# Antibody variants against a Malassezia protein

The target is a ribosomal protein/NADH dehydrogenase domain-containing protein from Malassezia.

Target sequence: MPPSRRAASLQSVIAALETGAGARKLPKAIASLQLRVPRKFENKRDWYVVSTYARSFLRQELPRLVYHNPDLQVNVEHPDNAPPSMIVHFTNMPERTIIFGDKSSADITRELLAMAQHT

Starting antibody Fv, numbered sequentially along each chain: VH: EVQLLESGGGLVQPGGSLRLSCAASGFGINLYYLSWVRQAPGKGLEWVSSIEVLLDYKYYADSVKGRFTISRDNSKNTLYLQMNSLRAEDTAVYYCARSLAELDDGHNPMDVWGQGTTVTVSS VL: QAVLTQPASLSASPGASASLTCTLRSGISVGSYTIYWYQQKPGSPPQYLLRYYSDSDKQQGSGVPSRFSGSKDASANAGILLISGLQSEDEADYYCMIALGDAYVFGGGTKLTVL

Modelled complex:
């Protein structure tokens, strides 16, 4: 883990939550998100299995989505060797999966929002 | 008002179990780190466990790994500490505390503390 | 060797200054870490006072008087909590803390007596 950095003020954190691709309300048809992300370990190698873009989605866009969608359920699991992904559960249709891969954080977010438009 | 309120402490024999709860009010826990910190009688503060609530990353002091499990229930806005295989040295006041999780990796101070709940492990 | 070492006690007179040290273990450089400070009065939970990384990266806790300040002494490998203009209400236990890896580590605490 890197040395401690300056902690953000509450105001700067709130400002960061108000902008970005994930600063949007989702249709209520999306019931929950299930995240499959690697276990965080002391060893930096374990974090390297999650791309820079997937980390940006998890650390920036996902908090924005949660902030703007307070009823959204987010469940997380840490499989040892599964590719990082997000399963989208709907109230009235089969689940869909976004494999993070090399997709940008904005593209992951847009893919999620595009799924909401078909529901 | 932002508050944390611990409960579930009590007297237990060595080898026993307890589950502590920490009810949060005045804020939602999703964007925070929540921690358990204990203080043995007449002693200093000892960090026990933390959870990064949004991504469900859990961290434990070496002294409690394998015996204690941190968890939460977002729908009840509540943090838990399941304590198994309790030992005399686990006797302490257990506080829960809140830190703001940054959008980037970083650490914030424990800015809100509960009043604590007392655990006594005695034969 | 403890990660953070604090003197067990310190005494100072009202109106004077107290300098509370938090020394990091050999091999852990104070220059690389933010030092967090907490105050605890008898029968109460700890309260956050302030943090110090550098003069450009520090924070006073909400409602904490400006007579509390943080600094570092690189030659002693230590974080410093300075309390100026001591008042009787400053009599308390003081803990330093750092984030080390995925863990938080507290010092053993210093009991400050204002005589």

All structures and outcomes here are computed predictions, not measurements, and real binding may differ.

1. Heavy-chain Glu102 rests against target Ala8 and hydrogen-bonds to its backbone. Would passing over proline in its place mean missing a better binder? Yes, predicted binding improves, and this becomes the running best. Proline makes no lasting target contact, and light-chain contacts with target Arg6 and Ala7 thin out, while heavy-chain Leu31 gains target Val66. Proline may help by stiffening its loop.

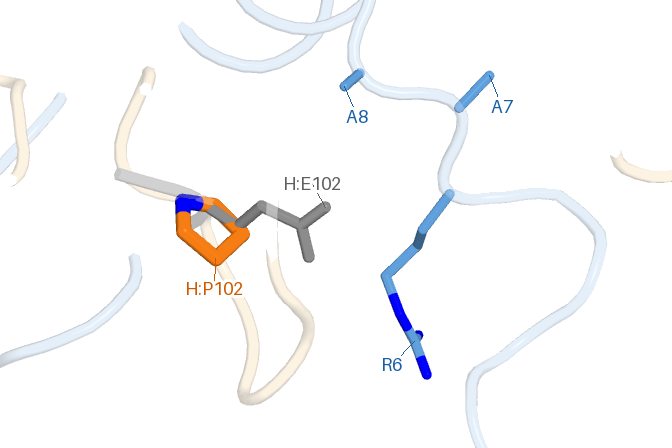
Proline (orange) in place of heavy-chain Glu102 (gray), with target Arg6, Ala7 and Ala8 in blue. Throughout, dashed lines are the polar contacts of just the one model drawn; only those that persist from model to model count as bonds in the text.

2. Heavy-chain Leu55 touches target Leu58, Arg59 and His78, while heavy-chain Tyr57 meets target Pro38, Arg39, Lys40, Trp47 and His78. Does glutamine in place of Leu55, with phenylalanine in place of Tyr57, improve binding? No, predicted binding is on a par, and neither is kept. Glutamine hydrogen-bonds to the target's Leu58 backbone, and phenylalanine lies against target Val37, Tyr48 and His78. Gains and losses may cancel.

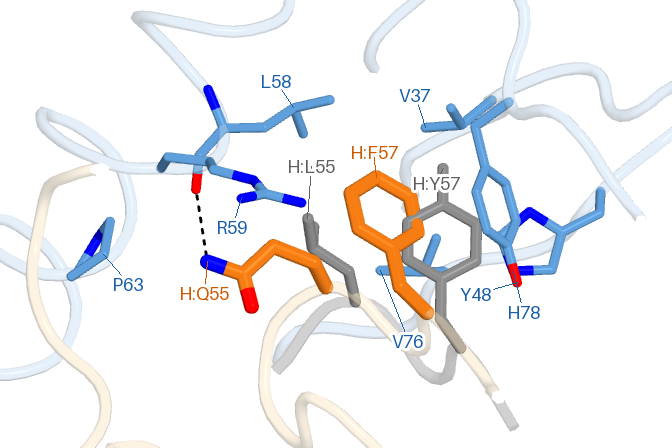
Glutamine and phenylalanine in place of heavy-chain Leu55 and Tyr57, with target Val37, Tyr48, Leu58 and His78.

3. How does arginine look in place of heavy-chain Asn30, which leans on target Val66? Promising: modelled binding improves, and arginine is carried forward. It keeps that contact and adds hydrogen bonds to the target backbone at Asn69, Pro70 and Leu72. Its length probably reaches carbonyl oxygens that asparagine cannot.

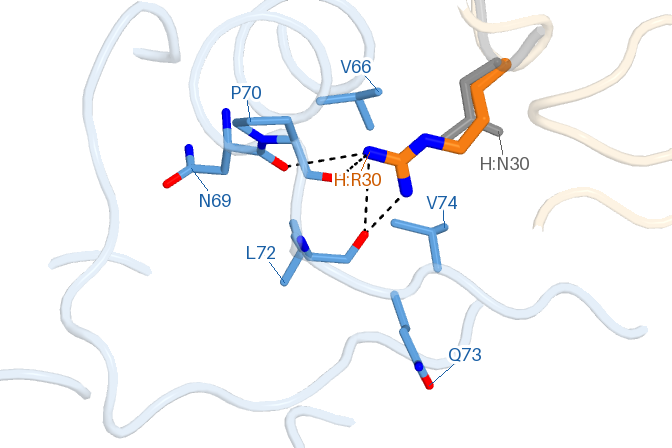
Arginine in place of heavy-chain Asn30, with target Val66, Asn69, Pro70 and Leu72.

4. Light-chain Arg51 hydrogen-bonds to the target backbone at Arg6 and Ala7. Would skipping phenylalanine in its place cost us a better binder? No, it is predicted to bind about the same, so arginine stays. The ring finds no stable contact, which suggests that those hydrogen bonds add little.

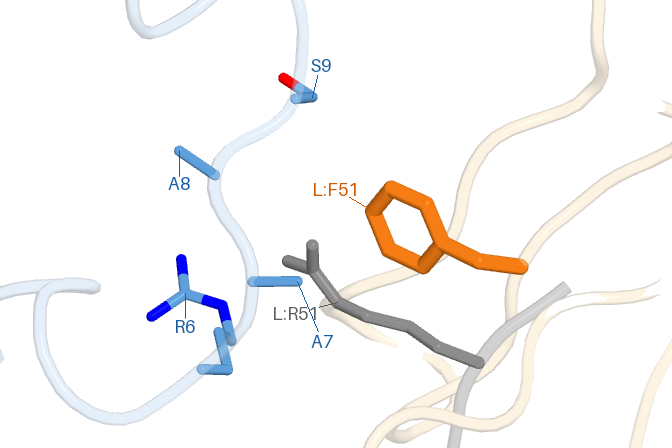
Phenylalanine in place of light-chain Arg51, with target Arg6 through Ser9.

5. Heavy-chain Arg30 holds target Val66 and the following loop, while heavy-chain Asp56 contacts target Val76 and His78. Does asparagine in place of Arg30, with glutamate in place of Asp56, beat the running best? No, computed binding declines, and the pair is dropped. Both new residues only graze the target. Given round 3, losing arginine's hydrogen bonds is a likely cause.

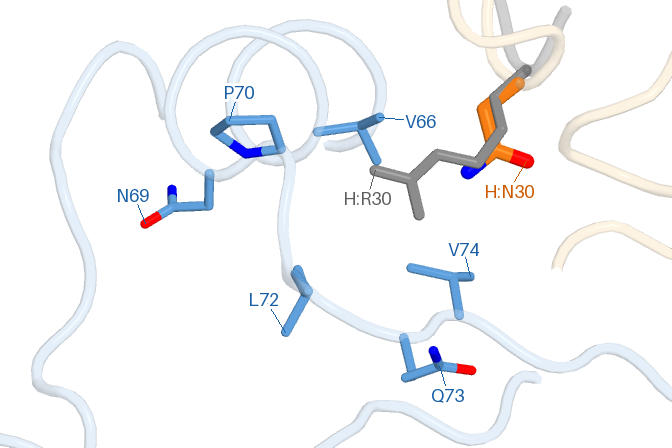
Asparagine in place of heavy-chain Arg30, with target Val66, Asn69, Pro70 and Leu72.

6. Heavy-chain Tyr57 sits against target Trp47 and His78, and heavy-chain Gly106 brushes target Arg5 and Arg6. How does serine in place of Tyr57 look alongside tryptophan in place of Gly106? Poor: predicted binding deteriorates, and neither is kept. The antibody shifts, with serine hydrogen-bonding to target Tyr48 and tryptophan meeting target Ala7 and Ala8. Either the lost ring or the added bulk could be responsible.

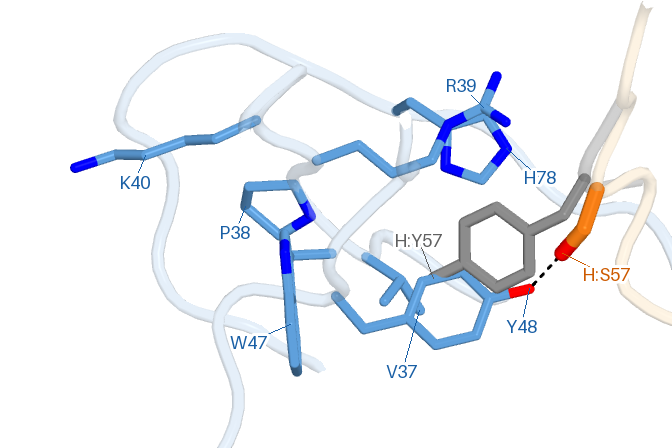
Serine in place of heavy-chain Tyr57, with target Trp47, Tyr48 and His78.

7. Heavy-chain Leu54 nestles against target Leu62 and Pro63. Would leaving out glycine in place of this leucine mean missing an improvement? No, expected binding falls sharply, so leucine stays. The antibody can no longer be placed reliably on the target. Glycine probably uncovers a hydrophobic patch on the target helix and may loosen its own loop.

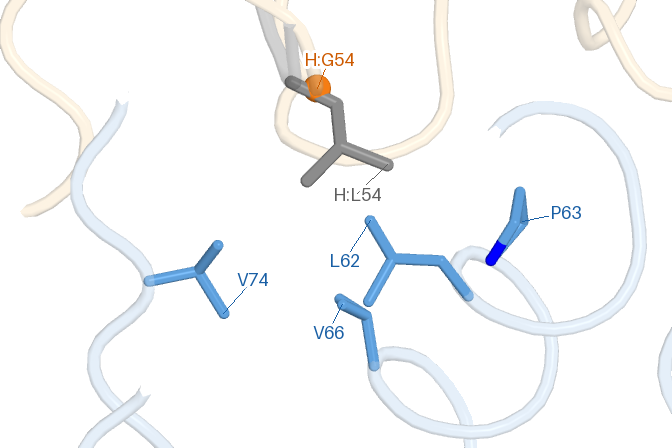
Glycine in place of heavy-chain Leu54, with target Leu62, Pro63, Val66 and Val74.

8. Heavy-chain Glu52 forms a salt bridge with target Arg59, and heavy-chain Tyr57 touches target Trp47 and His78. Is binding better with leucine in place of Glu52 and phenylalanine in place of Tyr57? Yes, it is predicted to improve, and both join the running best. Leucine only skims Arg59, while phenylalanine settles against target Val37, Tyr48 and His78. The antibody shifts, and heavy-chain Leu54 reaches target Val74. Better hydrophobic packing may outweigh the lost salt bridge, though neither substitution can take the credit alone.

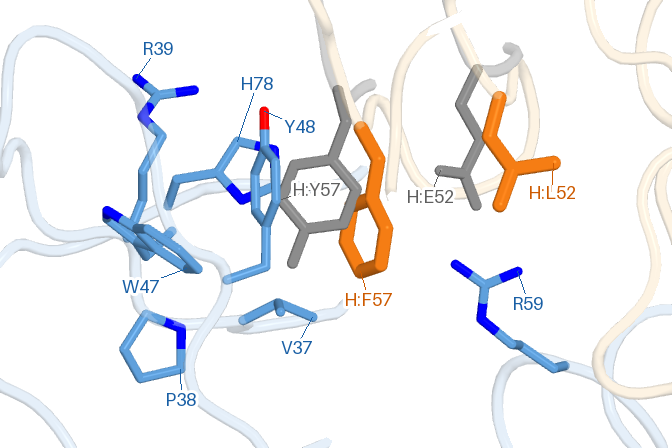
Leucine and phenylalanine in place of heavy-chain Glu52 and Tyr57, with target Val37, Tyr48, Arg59 and His78.

9. How does tyrosine fare in place of light-chain Arg51, which touches target Ala7 and hydrogen-bonds to its backbone? Unremarkably: modelled binding is about the same, and arginine remains. Tyrosine has no regular partner, and as the antibody shifts, light-chain Asp57 loses its salt bridge to target Arg6. New heavy-chain packing against target Arg59 and Gln60 may compensate.

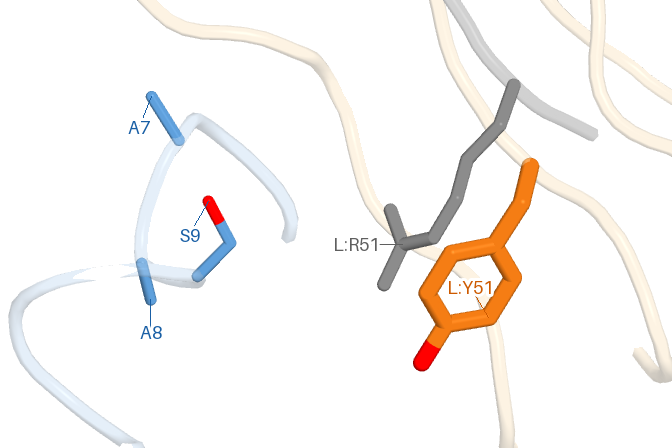
Tyrosine in place of light-chain Arg51, with target Ala7, Ala8 and Ser9.

10. Heavy-chain Leu100 lies against target Leu10 and Val13. Would omitting asparagine in its place overlook a better binder? No, predicted binding is far worse, and leucine is retained. Asparagine makes no sustained contact, and the antibody docks differently. A polar amide seems a poor match for this greasy helix face.

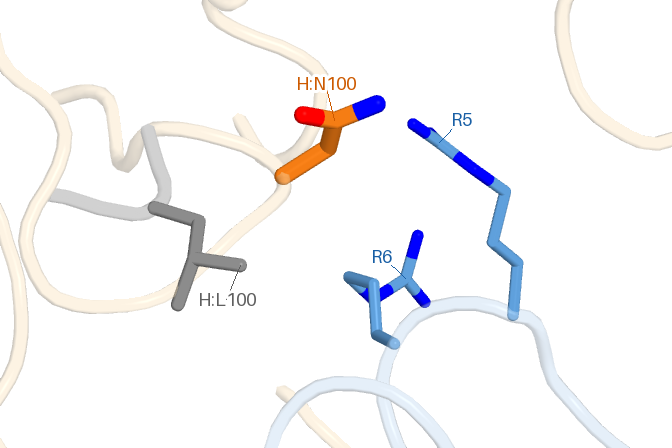
Asparagine in place of heavy-chain Leu100, with the old binder laid onto the new pose and target Arg5 and Arg6 drawn.

11. Does isoleucine in place of heavy-chain Gly106, which now grazes target Ser4 and Arg6, improve on the running best? No, computed binding declines, so glycine stays. Isoleucine gains no firm contact, while heavy-chain Leu100 loses target Leu10 and heavy-chain Leu103 loses target Ala16. A bulky residue may distort this loop, which would also fit round 6.

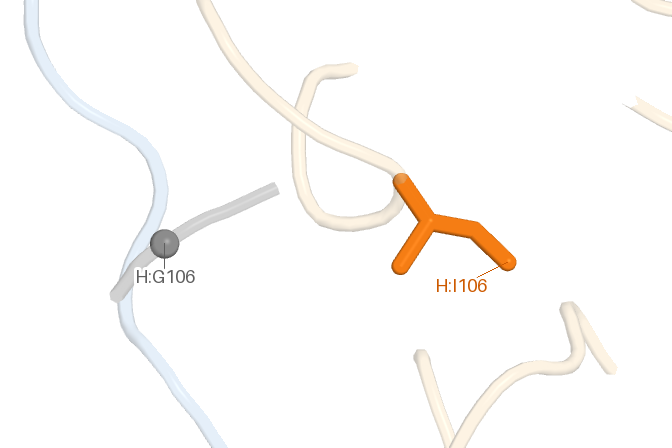
Isoleucine in place of heavy-chain Gly106, with the old binder laid onto the new pose.

12. How does isoleucine look in place of heavy-chain Lys58, whose backbone hydrogen-bonds to target Tyr48? Poor: expected binding weakens, and lysine is kept. The hydrogen bond survives, so the contacts do not explain the decline.

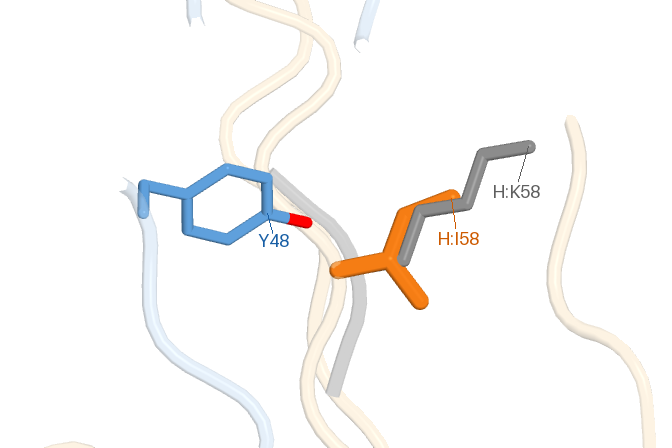
Isoleucine in place of heavy-chain Lys58, with target Tyr48.

13. Heavy-chain Asp56 touches target Val76 and His78, hydrogen-bonding to the latter. Would forgoing glutamate in its place mean missing a better binder? No, predicted binding is about level, and aspartate stays. Glutamate retains only the bond from its backbone to His78, but heavy-chain Leu55 and Asp104 gain backbone hydrogen bonds that may offset the loss. This points further to position 30 as the cause in round 5.

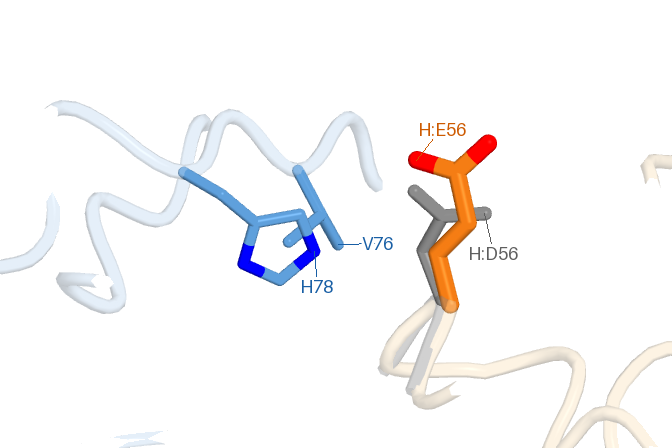
Glutamate in place of heavy-chain Asp56, with target Val76 and His78.

14. Does isoleucine in place of light-chain Leu100, which has no persistent target contact, improve binding? No, modelled binding is on a par, and leucine remains. Isoleucine does not engage the target either, so this conservative substitution probably has little to act on.

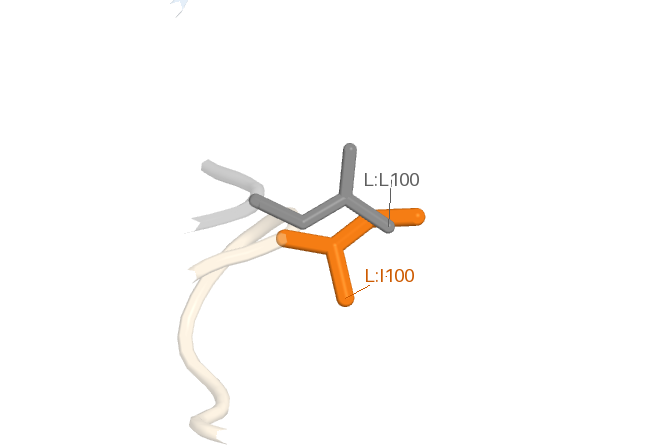
Isoleucine in place of light-chain Leu100.

15. How does phenylalanine look in place of light-chain Thr34, which hydrogen-bonds to the target's Arg5 backbone? Unremarkable: predicted binding is much the same, and threonine stays. The ring rests on target Arg6, apparently an even trade for the hydrogen bond.

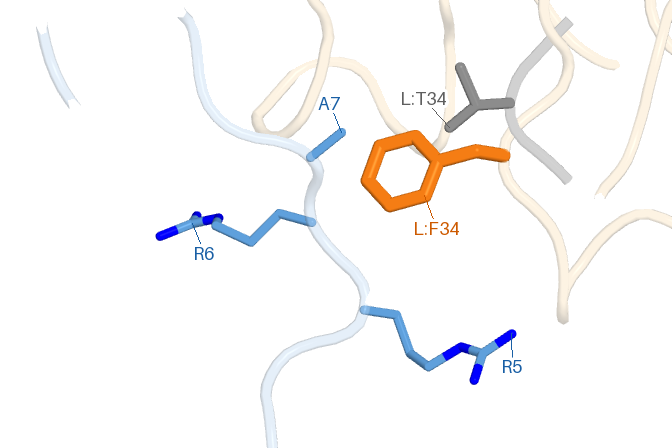
Phenylalanine in place of light-chain Thr34, with target Arg5, Arg6 and Ala7.

The overall best design comes from round 8 and carries heavy-chain Arg30, Leu52, Phe57 and Pro102. It is predicted to bind far better than the start, with moderate confidence in its modelled interface.

Final sequence: VH: EVQLLESGGGLVQPGGSLRLSCAASGFGIRLYYLSWVRQAPGKGLEWVSSILVLLDFKYYADSVKGRFTISRDNSKNTLYLQMNSLRAEDTAVYYCARSLAPLDDGHNPMDVWGQGTTVTVSS VL: QAVLTQPASLSASPGASASLTCTLRSGISVGSYTIYWYQQKPGSPPQYLLRYYSDSDKQQGSGVPSRFSGSKDASANAGILLISGLQSEDEADYYCMIALGDAYVFGGGTKLTVL

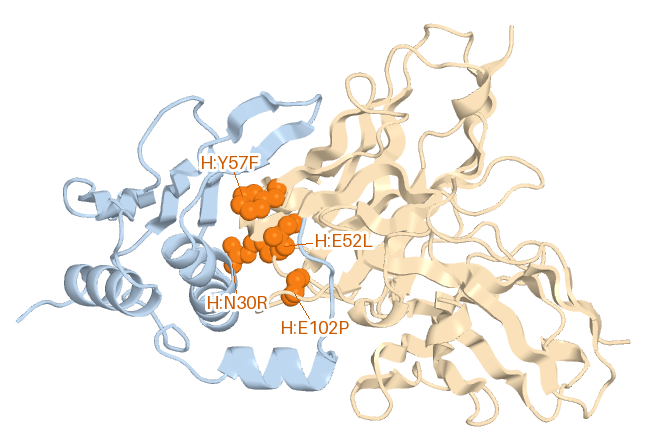
The final complex, with the target pale blue, the binder pale orange and side chains that differ from the start as orange spheres.

For this target, the predictions favor a hydrophobic interface carried by the heavy chain: Leu54 against target Leu62 and Pro63, and Leu100 against target Leu10 and Val13. They also favor a long hydrogen-bond donor, arginine, at heavy-chain position 30, proline at 102, and leucine at 52 paired with phenylalanine at 57. The light-chain substitutions tried make little predicted difference. In the heavy chain, the predictions argue against removing the side chain at 54, making 100 polar, adding bulk at 106, or putting isoleucine in place of Lys58.